Fitting an antibody Fv to an MGMT family protein

The target is an MGMT family protein from Armatimonadota.

Target sequence: MTTNYDGKGLASELYERVAEIPEGYATSYSALGRSLSRPVSGLLVGKWMHRCPSDHPWWRVLAADGSLVVGRKDPMAGHEQRERLEAEGFAFTADGCLIFGERFWEP

Starting binder, an antibody Fv: VH: EVQLQQSGPELEKPGASVKISCMASGYTFTDYAINWVKQSNGKSLEWIGNIYPKFGYARYNQKFKDKATLTVDKSSSTAYMQLKSLTSEDSAVYYCARSPFSPGGSAAMDYWGQGTSVTVSS VL: DIVMTQSPATLSVTPGDRVSLSCRASQSDDIVLHWYQQKSHESPRLLIKYPDHPDIPSRFSGSGSGSDFTLSINSVEPEDVGVYYCQNTDYYTQTFGSGTKLEIK

The predicted pose of the binder on its target:
Amino acid sequence: MTTNYDGKGLASELYERVAEIPEGYATSYSALGRSLSRPVSGLLVGKWMHRCPSDHPWWRVLAADGSLVVGRKDPMAGHEQRERLEAEGFAFTADGCLIFGERFWEP
Amino acid sequence: EVQLQQSGPELEKPGASVKISCMASGYTFTDYAINWVKQSNGKSLEWIGNIYPKFGYARYNQKFKDKATLTVDKSSSTAYMQLKSLTSEDSAVYYCARSPFSPGGSAAMDYWGQGTSVTVSS
Amino acid sequence: DIVMTQSPATLSVTPGDRVSLSCRASQSDDIVLHWYQQKSHESPRLLIKYPDHPDIPSRFSGSGSGSDFTLSINSVEPEDVGVYYCQNTDYYTQTFGSGTKLEIK
Repeated sequence: MTTNYDGKGLASELYERVAEIPEGYATSYSALGRSLSRPVSGLLVGKWMHRCPSDHPWWRVLAADGSLVVGRKDPMAGHEQRERLEAEGFAFTADGCLIFGERFWEP
Repeated sequence: EVQLQQSGPELEKPGASVKISCMASGYTFTDYAINWVKQSNGKSLEWIGNIYPKFGYARYNQKFKDKATLTVDKSSSTAYMQLKSLTSEDSAVYYCARSPFSPGGSAAMDYWGQGTSVTVSS
Repeated sequence: DIVMTQSPATLSVTPGDRVSLSCRASQSDDIVLHWYQQKSHESPRLLIKYPDHPDIPSRFSGSGSGSDFTLSINSVEPEDVGVYYCQNTDYYTQTFGSGTKLEIK
């Protein structure tokens, strides 16, 4: 049984797109926003990511500059995101930004 | 099978402290948050806070931040809640419940303990 | 804090009835809402989680958006007796509604 999300079908479409991000890859809020059937801003994607299902790879979505912006409102989530990304083989700069390299996923 | 087994009933005097345990089994303890919920008068539910065992971070409902302390022991897969300075208003059933980790704390509490009754005598 | 208002407080029905339980949040954005069922002398049980669903009987469904949410039971069975709670979750707070008691006439 499903709970209808606030009917903007695009948020559900976003979460389906997040589920497609392969292990060892990561993408940006803006890249995801551009990939939807009706493009939306990275800022709106970021807002919708607050509601991302916990069993979807939410940690593979971050700012295009590599910063883990979820940690600004939720430090626990920031720590968890970094740990999961490191476990998938990502490296970080000294300033705490993810290095995408060849692992940027274009939706 | 996921199980959360709570410690038994407590009868305490005003001003005392009590520590309730919640022993987890059937899953990887460090992958899920443990939430604590107060049920008053057999109906009213209040979220007290949660703790994520992997990092030991606890979050508290502001109402309970000076009443409850949440801890974990990873080696025994057990979460604890200590209630201090007990009053009759603390008489309730207390549940532990796990939730998957999620950004913003949005995940549901998918498995619940059986509850621990705390009675504070007047 | 977000206040979750559930109505009605008590719902008395006949088996087979289609019923709706209402949950309204005091604000309309960033609501993540879950539903729980608590039968007499039991712990609460997760019934519906947002946005996915757990493995529950198909007669239960959740709907709603913004600040208004509904739990529907398309054909009530005697085993559905209990109290139903909605729950809002967000970054820093989790708030339960006051509950709707479902009982059979």

Every structure and every verdict on binding given here was computed from a modelled interface, not measured. H: and L: mark the binder's heavy and light chains, each numbered sequentially as shown; residues without a prefix are the target's.

The first design carried H:F55D/H:Y57I/H:F101P/L:Y91K. In CDR-H2, H:F55 packed on H79, E80 and E83, and H:Y57 on M76. In CDR-H3, H:F101 lay against W58, M76, A77 and E80, while L:Y91 in CDR-L3 packed on H50 and D74 and hydrogen-bonded to H50. The predicted effect was unfavorable for binding, and the parent sequence stood. The model gave no placement firm enough to read new contacts from. One plausible factor is charge, since H:F55D sets an acid where E80 and E83 already sit, but the four edits cannot be separated.

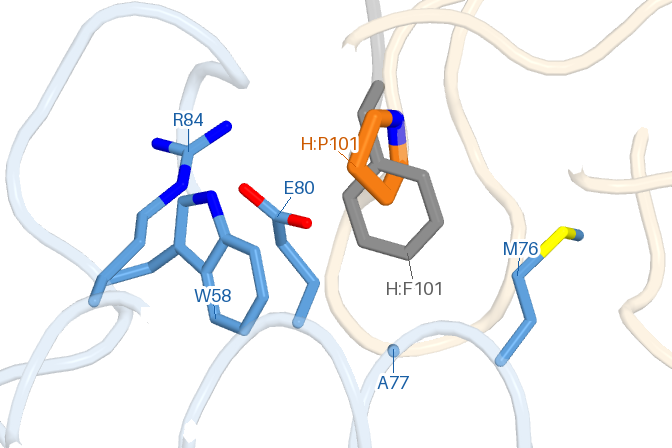
Close-up of H:F101P near W58, M76, A77, E80 and R84, with the old side chain in gray, the new one in orange and the target's residues in blue. Dashes in these pictures mark polar contacts in a single prediction; the text follows the consensus of the predictions, so the two can differ.

The next design was H:F55Y/L:P51M. H:F55 made the contacts just described, and L:P51, in CDR-L2, packed on P53. With these edits, contact with the target was predicted to persist at about the same strength, so the parent sequence was kept. H:Y55 still packed on H79 and added hydrogen bonds to E80 and E83, as a polar hydroxyl can beside acids. L:M51 moved to Y15, and L:I48 gained packing on M1, but L:Y91 lost its hydrogen bond to H50. Gains and losses may have roughly cancelled.

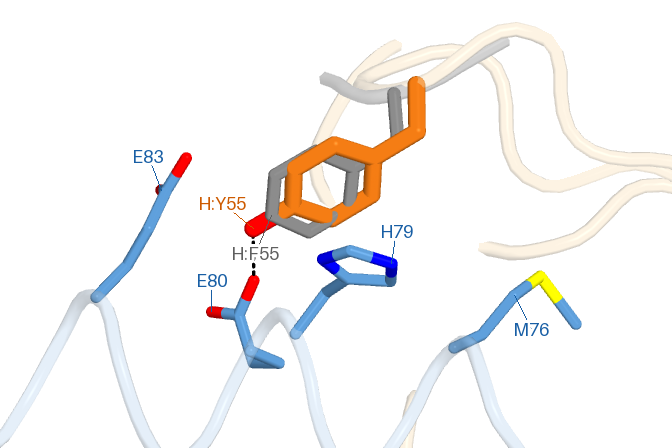
Close-up of H:F55Y with M76, H79, E80 and E83.

H:F55Y came back in H:F55Y/L:Y50W/L:D52S/L:Y91I, built on the original L:P51. In CDR-L2, L:Y50 packed on N4 and Y5, and L:D52 sat close to D55, a like charge. L:Y91 had its contacts with H50 and D74. Together the edits presumably made the binder superior to the parent sequence, and all four were carried forward. H:Y55 packed on M76 and H79 and hydrogen-bonded to E80; L:W50 reached T3, Y15 and P53; L:S52 touched nothing steadily, and L:I91 only grazed D74. The binder also shifted, bringing backbone hydrogen bonds from H:G104 to H50 and R51 and from L:I31 to T3. Relief of the repulsion at D55 may have helped, though no single edit can be credited.

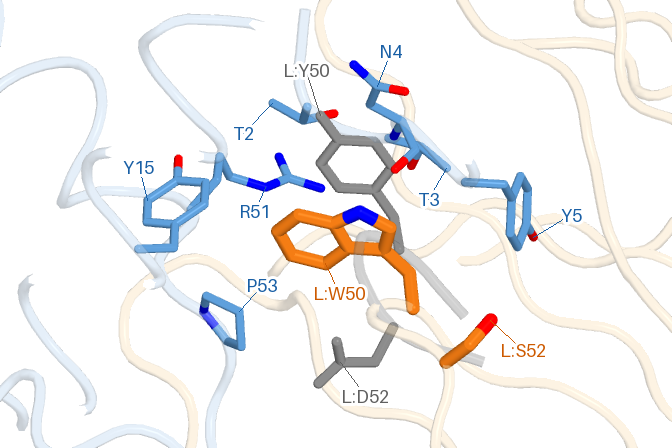
Close-up of L:Y50W and L:D52S with T2, T3, N4, Y5, Y15, R51 and P53.

H:F101K/H:S102N/H:P103F/L:H53S changed three neighbors in CDR-H3 and one residue in CDR-L2. H:F101 packed on W58, M76, A77 and E80, H:P103 packed on W58, H:S102 made slight contact with C52 and S54, and L:H53 had no lasting contact. Introducing these edits greatly decreased the binder's predicted affinity for the target, and none was kept. No reliable pose emerged. Lysine at H:101 could pair with E80 but gives up an aromatic surface that had faced W58 and M76, a possible part of the loss.

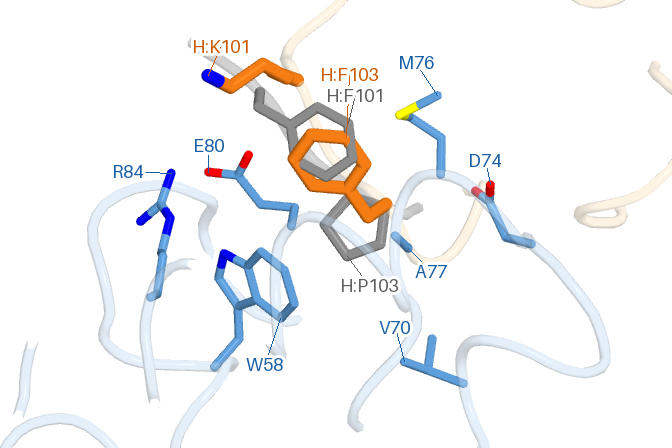
Close-up of H:P103F and H:F101K with W58, V70, D74, M76, A77, E80 and R84.

H:R59K/L:V32L made two conservative changes. H:R59, in CDR-H2, formed a salt bridge with D74, and L:V32, in CDR-L1, packed on R51. As a result of the edits, predicted affinity decreased, and the parent sequence stayed. Both new residues kept the old contacts, and H:P100 gained packing on S54. What disappeared lay elsewhere: the backbone hydrogen bonds of H:G104 to H50 and R51, and that of L:I31 to T3. Their loss may account for the drop, but the contacts do not show which edit caused it.

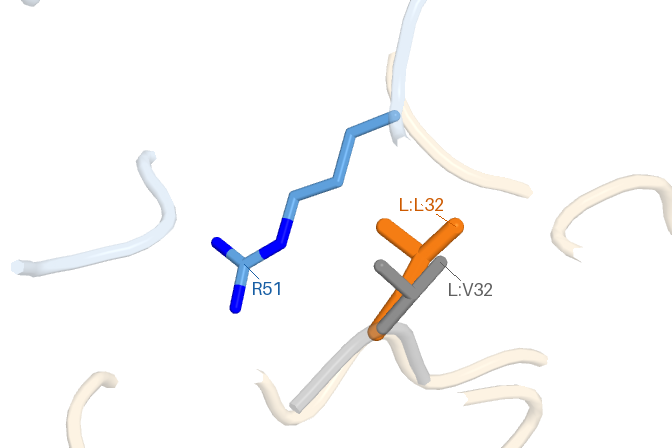
Close-up of L:V32L beside R51, with the old binder laid onto the new pose.

H:G104S/L:V32R followed. H:G104, in CDR-H3, used its backbone to hydrogen-bond with H50 and R51, and L:V32 packed on R51. The predicted affinity class was severely compromised, so both edits were dropped. H:S104 merely brushed H50. L:R32 still packed on R51 and hydrogen-bonded to its backbone, but it also put two positive charges close together. The pose moved, and backbone hydrogen bonds from L:I31 and L:L33 to T3 were lost. Charge repulsion at R51 is a likely contributor, alongside the change at H:104.

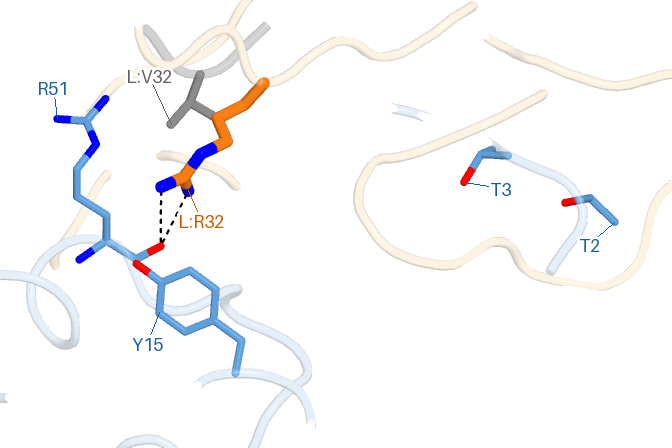
Close-up of L:V32R with T2, T3, Y15 and R51.

H:P103Y/L:I31H/L:W50I/L:H53N altered both chains. H:P103 packed on W58, L:I31 made backbone hydrogen bonds to T2 and T3, L:W50 packed on T3, Y15 and P53, and L:H53 had no steady contact. The predicted effect was unfavorable for binding, and the parent sequence was retained. H:Y103 gained a good deal, with a hydrogen bond to Y29 and packing on M49, H50, W58 and V70. Meanwhile L:I50 touched only Y5, L:H31 hydrogen-bonded through its backbone to R51 instead, and the H:G104 backbone bonds vanished. The smaller, non-aromatic isoleucine may have cost more on the light-chain side than the tyrosine won.

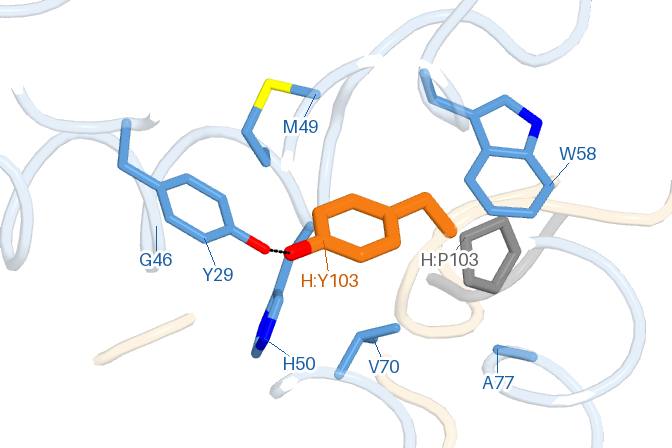
Close-up of H:P103Y with Y29, G46, M49, H50, W58, V70 and A77.

H:A33F/L:P51M paired a new edit in CDR-H1 with a methionine seen earlier. H:A33 had no lasting contact, and L:P51 packed on P53. With both in place, contact with the target was predicted to strengthen, and both joined the parent sequence. H:F33 packed on M76, and L:M51 covered T2, S12, Y15 and P53. In exchange, L:D30 lost a salt bridge with R51 and L:I31 its backbone bonds to T3. Added nonpolar surface on both chains is the likely reason, though the two contributions cannot be split.

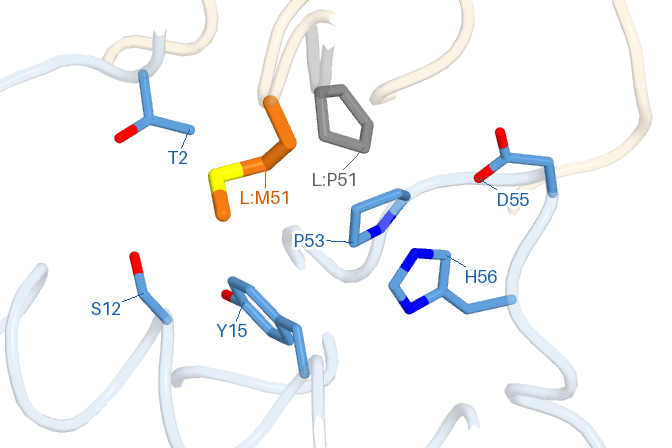
Close-up of L:P51M with T2, S12, Y15, P53, D55 and H56.

H:F33S/H:Y52P/H:Y55L/L:H53P touched the heavy chain's contacts with the helix bearing M76 and E80. H:F33 packed on M76; H:Y52 packed on M76 and E80 and hydrogen-bonded to E80; H:Y55 packed on M76, H79, E80 and E83 with hydrogen bonds to E80; L:H53 was idle. These edits presumably made the binder far inferior to the parent sequence, and they were discarded. H:S33 touched nothing steadily, while H:P52 and H:L55 kept only M76. Neither proline nor leucine has a side chain that can hydrogen-bond to a glutamate, which fits the loss.

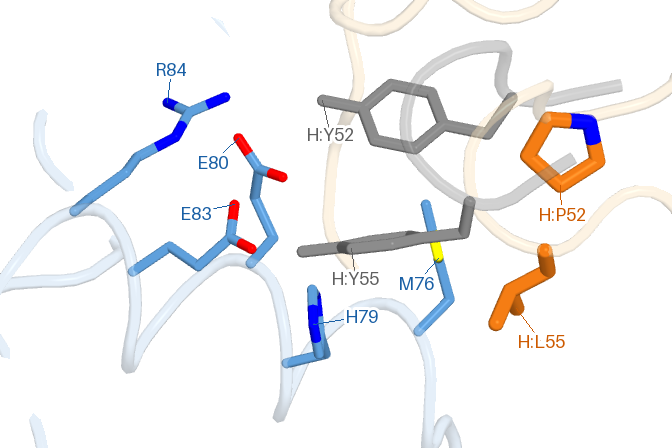
Close-up of H:Y55L and H:Y52P with M76, H79, E80, E83 and R84.

H:Y57G/L:T93S took away a large side chain and trimmed a small one. H:Y57 packed on M76, and L:T93, in CDR-L3, had no steady contact. Introducing the edits increased the binder's predicted affinity for the target, and both were carried forward. H:G57 scarcely met M76, L:S93 remained out of contact, and L:M51 lost its packing on T2. The contacts do not explain the gain; they suggest only that tyrosine at H:57 was not needed.

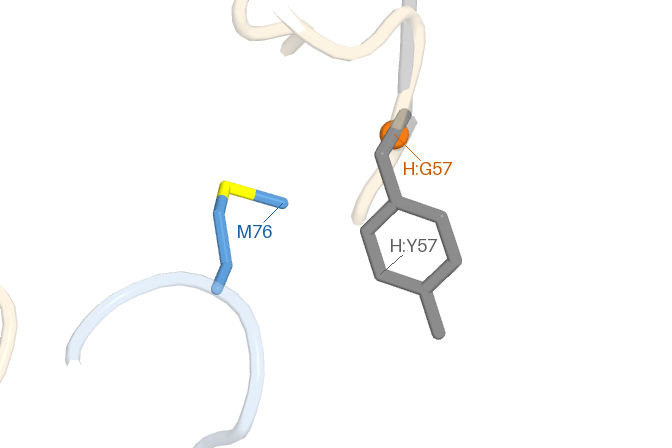
Close-up of H:Y57G beside M76.

H:Y52N/H:P103L/L:L33I/L:D90Y came next. H:Y52 held M76 and E80, H:P103 packed on W58, L:L33 packed on Y5, and L:D90, in CDR-L3, formed a salt bridge with R51. As a result of the four edits, predicted affinity decreased sharply, and the parent sequence was unchanged. The modelled pose was too uncertain to show what the new residues did. L:D90Y removes the negative charge that had paired with R51, one probable cost among several.

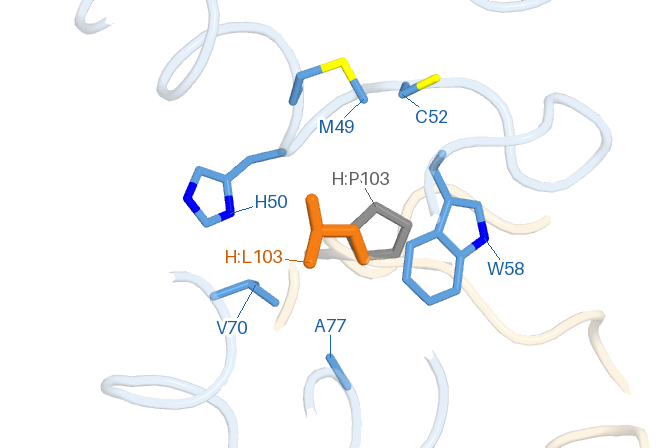
Close-up of H:P103L with M49, H50, C52, W58, V70 and A77.

H:R59L/H:G104T combined a lost charge with a larger residue in CDR-H3. H:R59 formed its salt bridge with D74, and the backbone of H:G104 hydrogen-bonded to R51. The predicted affinity class was compromised, and neither edit was kept. H:L59 had no steady contact, as expected of a side chain that cannot pair with an acid. H:T104 packed on H50 and hydrogen-bonded to its backbone, but H:P100 and H:S102 both came away from S54.

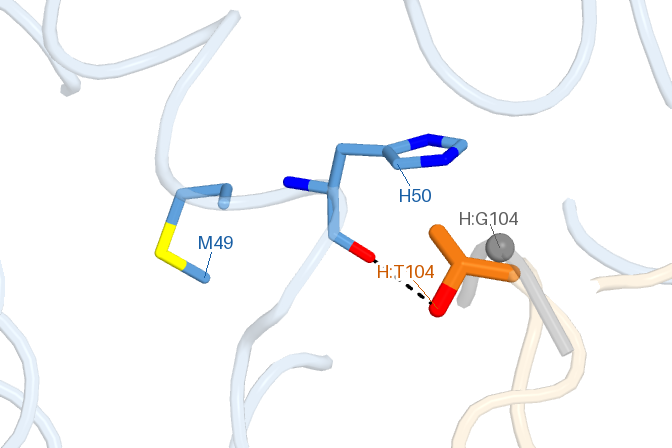
Close-up of H:G104T with M49 and H50.

H:P103D/H:S106I stayed within CDR-H3. H:P103 packed on W58, and the side chain of H:S106 hydrogen-bonded to the backbone of C52. The predicted effect was unfavorable for binding, so the parent sequence stood. H:D103 packed on W58 and V70, H:I106 packed on R51, and H:P100 lost S54. Isoleucine's side chain cannot replace serine's hydrogen bond, and an acid is poorly matched to nonpolar V70; either could have contributed.

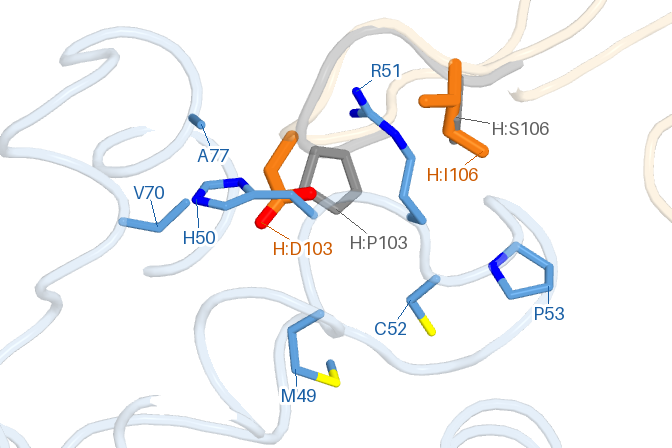
Close-up of H:P103D and H:S106I with M49, H50, R51, C52, P53, V70 and A77.

H:F33A/L:W50Y returned both positions to their original residues. H:F33 packed on M76, and L:W50 packed on Y5 and R51. With these edits, contact with the target was predicted to weaken, and both were rejected. H:A33 touched nothing steadily, and L:Y50 packed on Y5 and P53. H:G104 regained a backbone bond with H50 and L:D30 a salt bridge with R51, but L:S52 lost its hydrogen bond to D55 and L:F69 its packing on Y5. Less aromatic surface on both chains is a reasonable explanation.

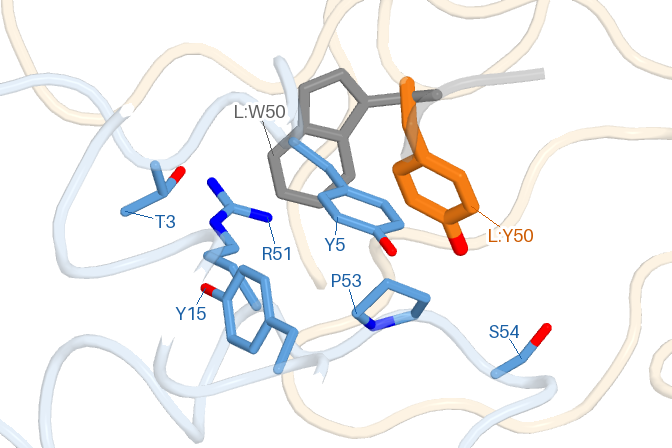
Close-up of L:W50Y with T3, Y5, Y15, R51, P53 and S54.

H:Y55D/H:P103S/L:L33P/L:S52W spread four changes across the interface. H:Y55 packed on M76, H79, E80 and E83 and hydrogen-bonded to both glutamates, H:P103 packed on W58, L:L33 packed on Y5, and L:S52 hydrogen-bonded to D55. The edits presumably made the binder far inferior to the parent sequence, which was kept. H:D55 barely met M76, H:S103 still packed on W58, L:P33 hardly reached Y5, and L:W52 had no steady contact. Repulsion between H:D55 and the two glutamates is the clearest likely fault, though not the only candidate.

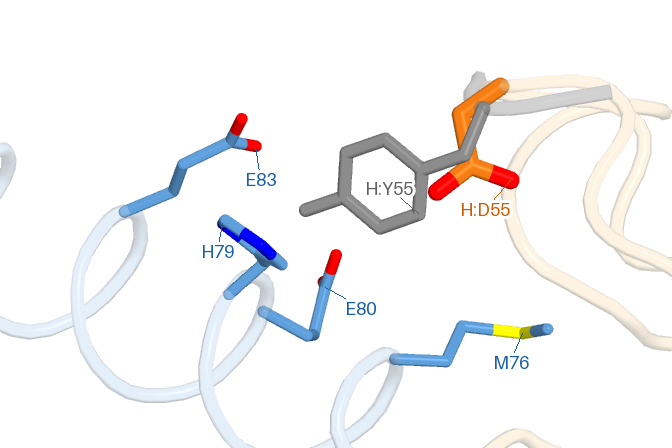
Close-up of H:Y55D with M76, H79, E80 and E83.

L:D30G/L:T89F changed two light-chain residues, in CDR-L1 and CDR-L3, whose backbones each hydrogen-bonded to R51. Introducing them decreased the binder's predicted affinity for the target, and neither was carried forward. L:G30 made only faint contact with R51, and L:F89 none that lasted. H:G104 gained a backbone bond with H50, but H:Y55 lost E83, L:W50 lost Y5 and L:S52 lost D55. The loosened hold on R51 probably mattered, and glycine also removes a negative charge near that arginine.

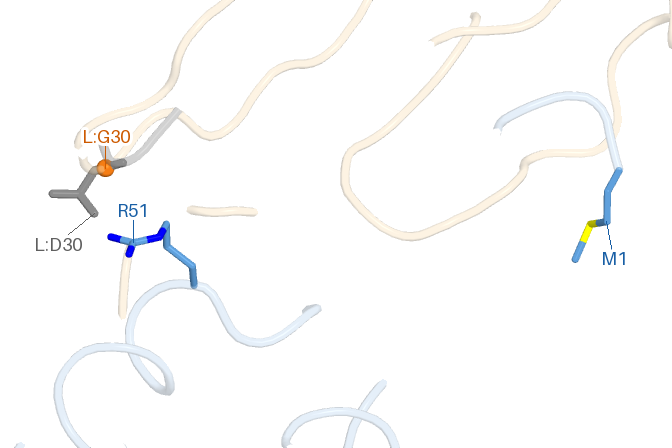
Close-up of L:D30G with M1 and R51.

H:G104S/L:W50Y/L:S52D/L:Q94Y revisited three positions. H:G104 hydrogen-bonded to R51 through its backbone, L:W50 packed on Y5 and R51, L:S52 hydrogen-bonded to D55, and L:Q94 had no steady contact. As a result, predicted affinity decreased markedly, and the parent sequence stayed as it was. H:S104 packed on H50 and hydrogen-bonded to its backbone, L:Y50 kept only Y5, and L:Y94 remained idle. L:D52 again faced D55 with a like charge, a probable part of the loss.

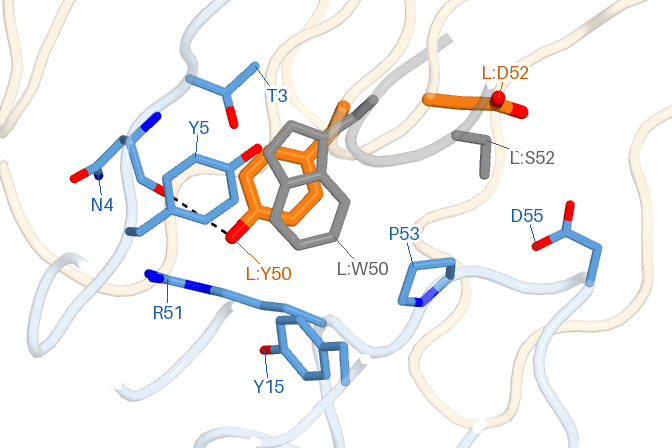
Close-up of L:W50Y and L:S52D with T3, N4, Y5, Y15, R51, P53 and D55.

The best design overall was therefore the one reached with H:Y57G/L:T93S. It differs from the start by H:A33F/H:F55Y/H:Y57G/L:Y50W/L:P51M/L:D52S/L:Y91I/L:T93S, and its predicted binding is far better.

Best binder: VH: EVQLQQSGPELEKPGASVKISCMASGYTFTDYFINWVKQSNGKSLEWIGNIYPKYGGARYNQKFKDKATLTVDKSSSTAYMQLKSLTSEDSAVYYCARSPFSPGGSAAMDYWGQGTSVTVSS VL: DIVMTQSPATLSVTPGDRVSLSCRASQSDDIVLHWYQQKSHESPRLLIKWMSHPDIPSRFSGSGSGSDFTLSINSVEPEDVGVYYCQNTDIYSQTFGSGTKLEIK

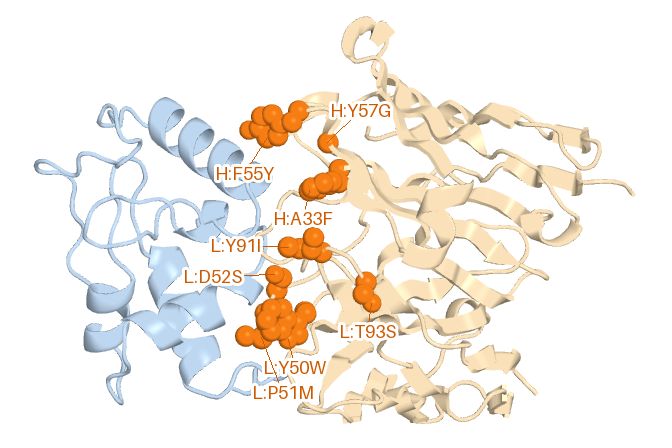
The whole final complex, with the target pale blue, the binder pale orange and the side chains that differ from the start shown as orange spheres.

On the heavy chain, the predictions favor aromatic side chains facing the helix that bears M76, E80 and E83. Phenylalanine at H:33 and H:101 supplies nonpolar surface, while tyrosine at H:52 and H:55 adds hydrogen bonds to glutamate; acid at H:55 should be avoided. H:K54 pairs with E80 and E83, and a positive charge at H:59 suits D74, though lysine there fared worse alongside another edit. H:57 can be glycine. Proline at H:103 and glycine at H:104 look best left alone, since every design that changed them fared worse, always in company with other edits.

On the light chain, the predictions favor tryptophan at L:50 over tyrosine or isoleucine, methionine at L:51 near S12, Y15 and P53, and a small polar serine at L:52 beside D55, where aspartate repels. Around R51 they favor the acid at L:90 and an uncharged, modest side chain at L:32, and speak against added positive charge. Most of these lessons come from edits made together, so they are best taken as leanings to be tested one residue at a time.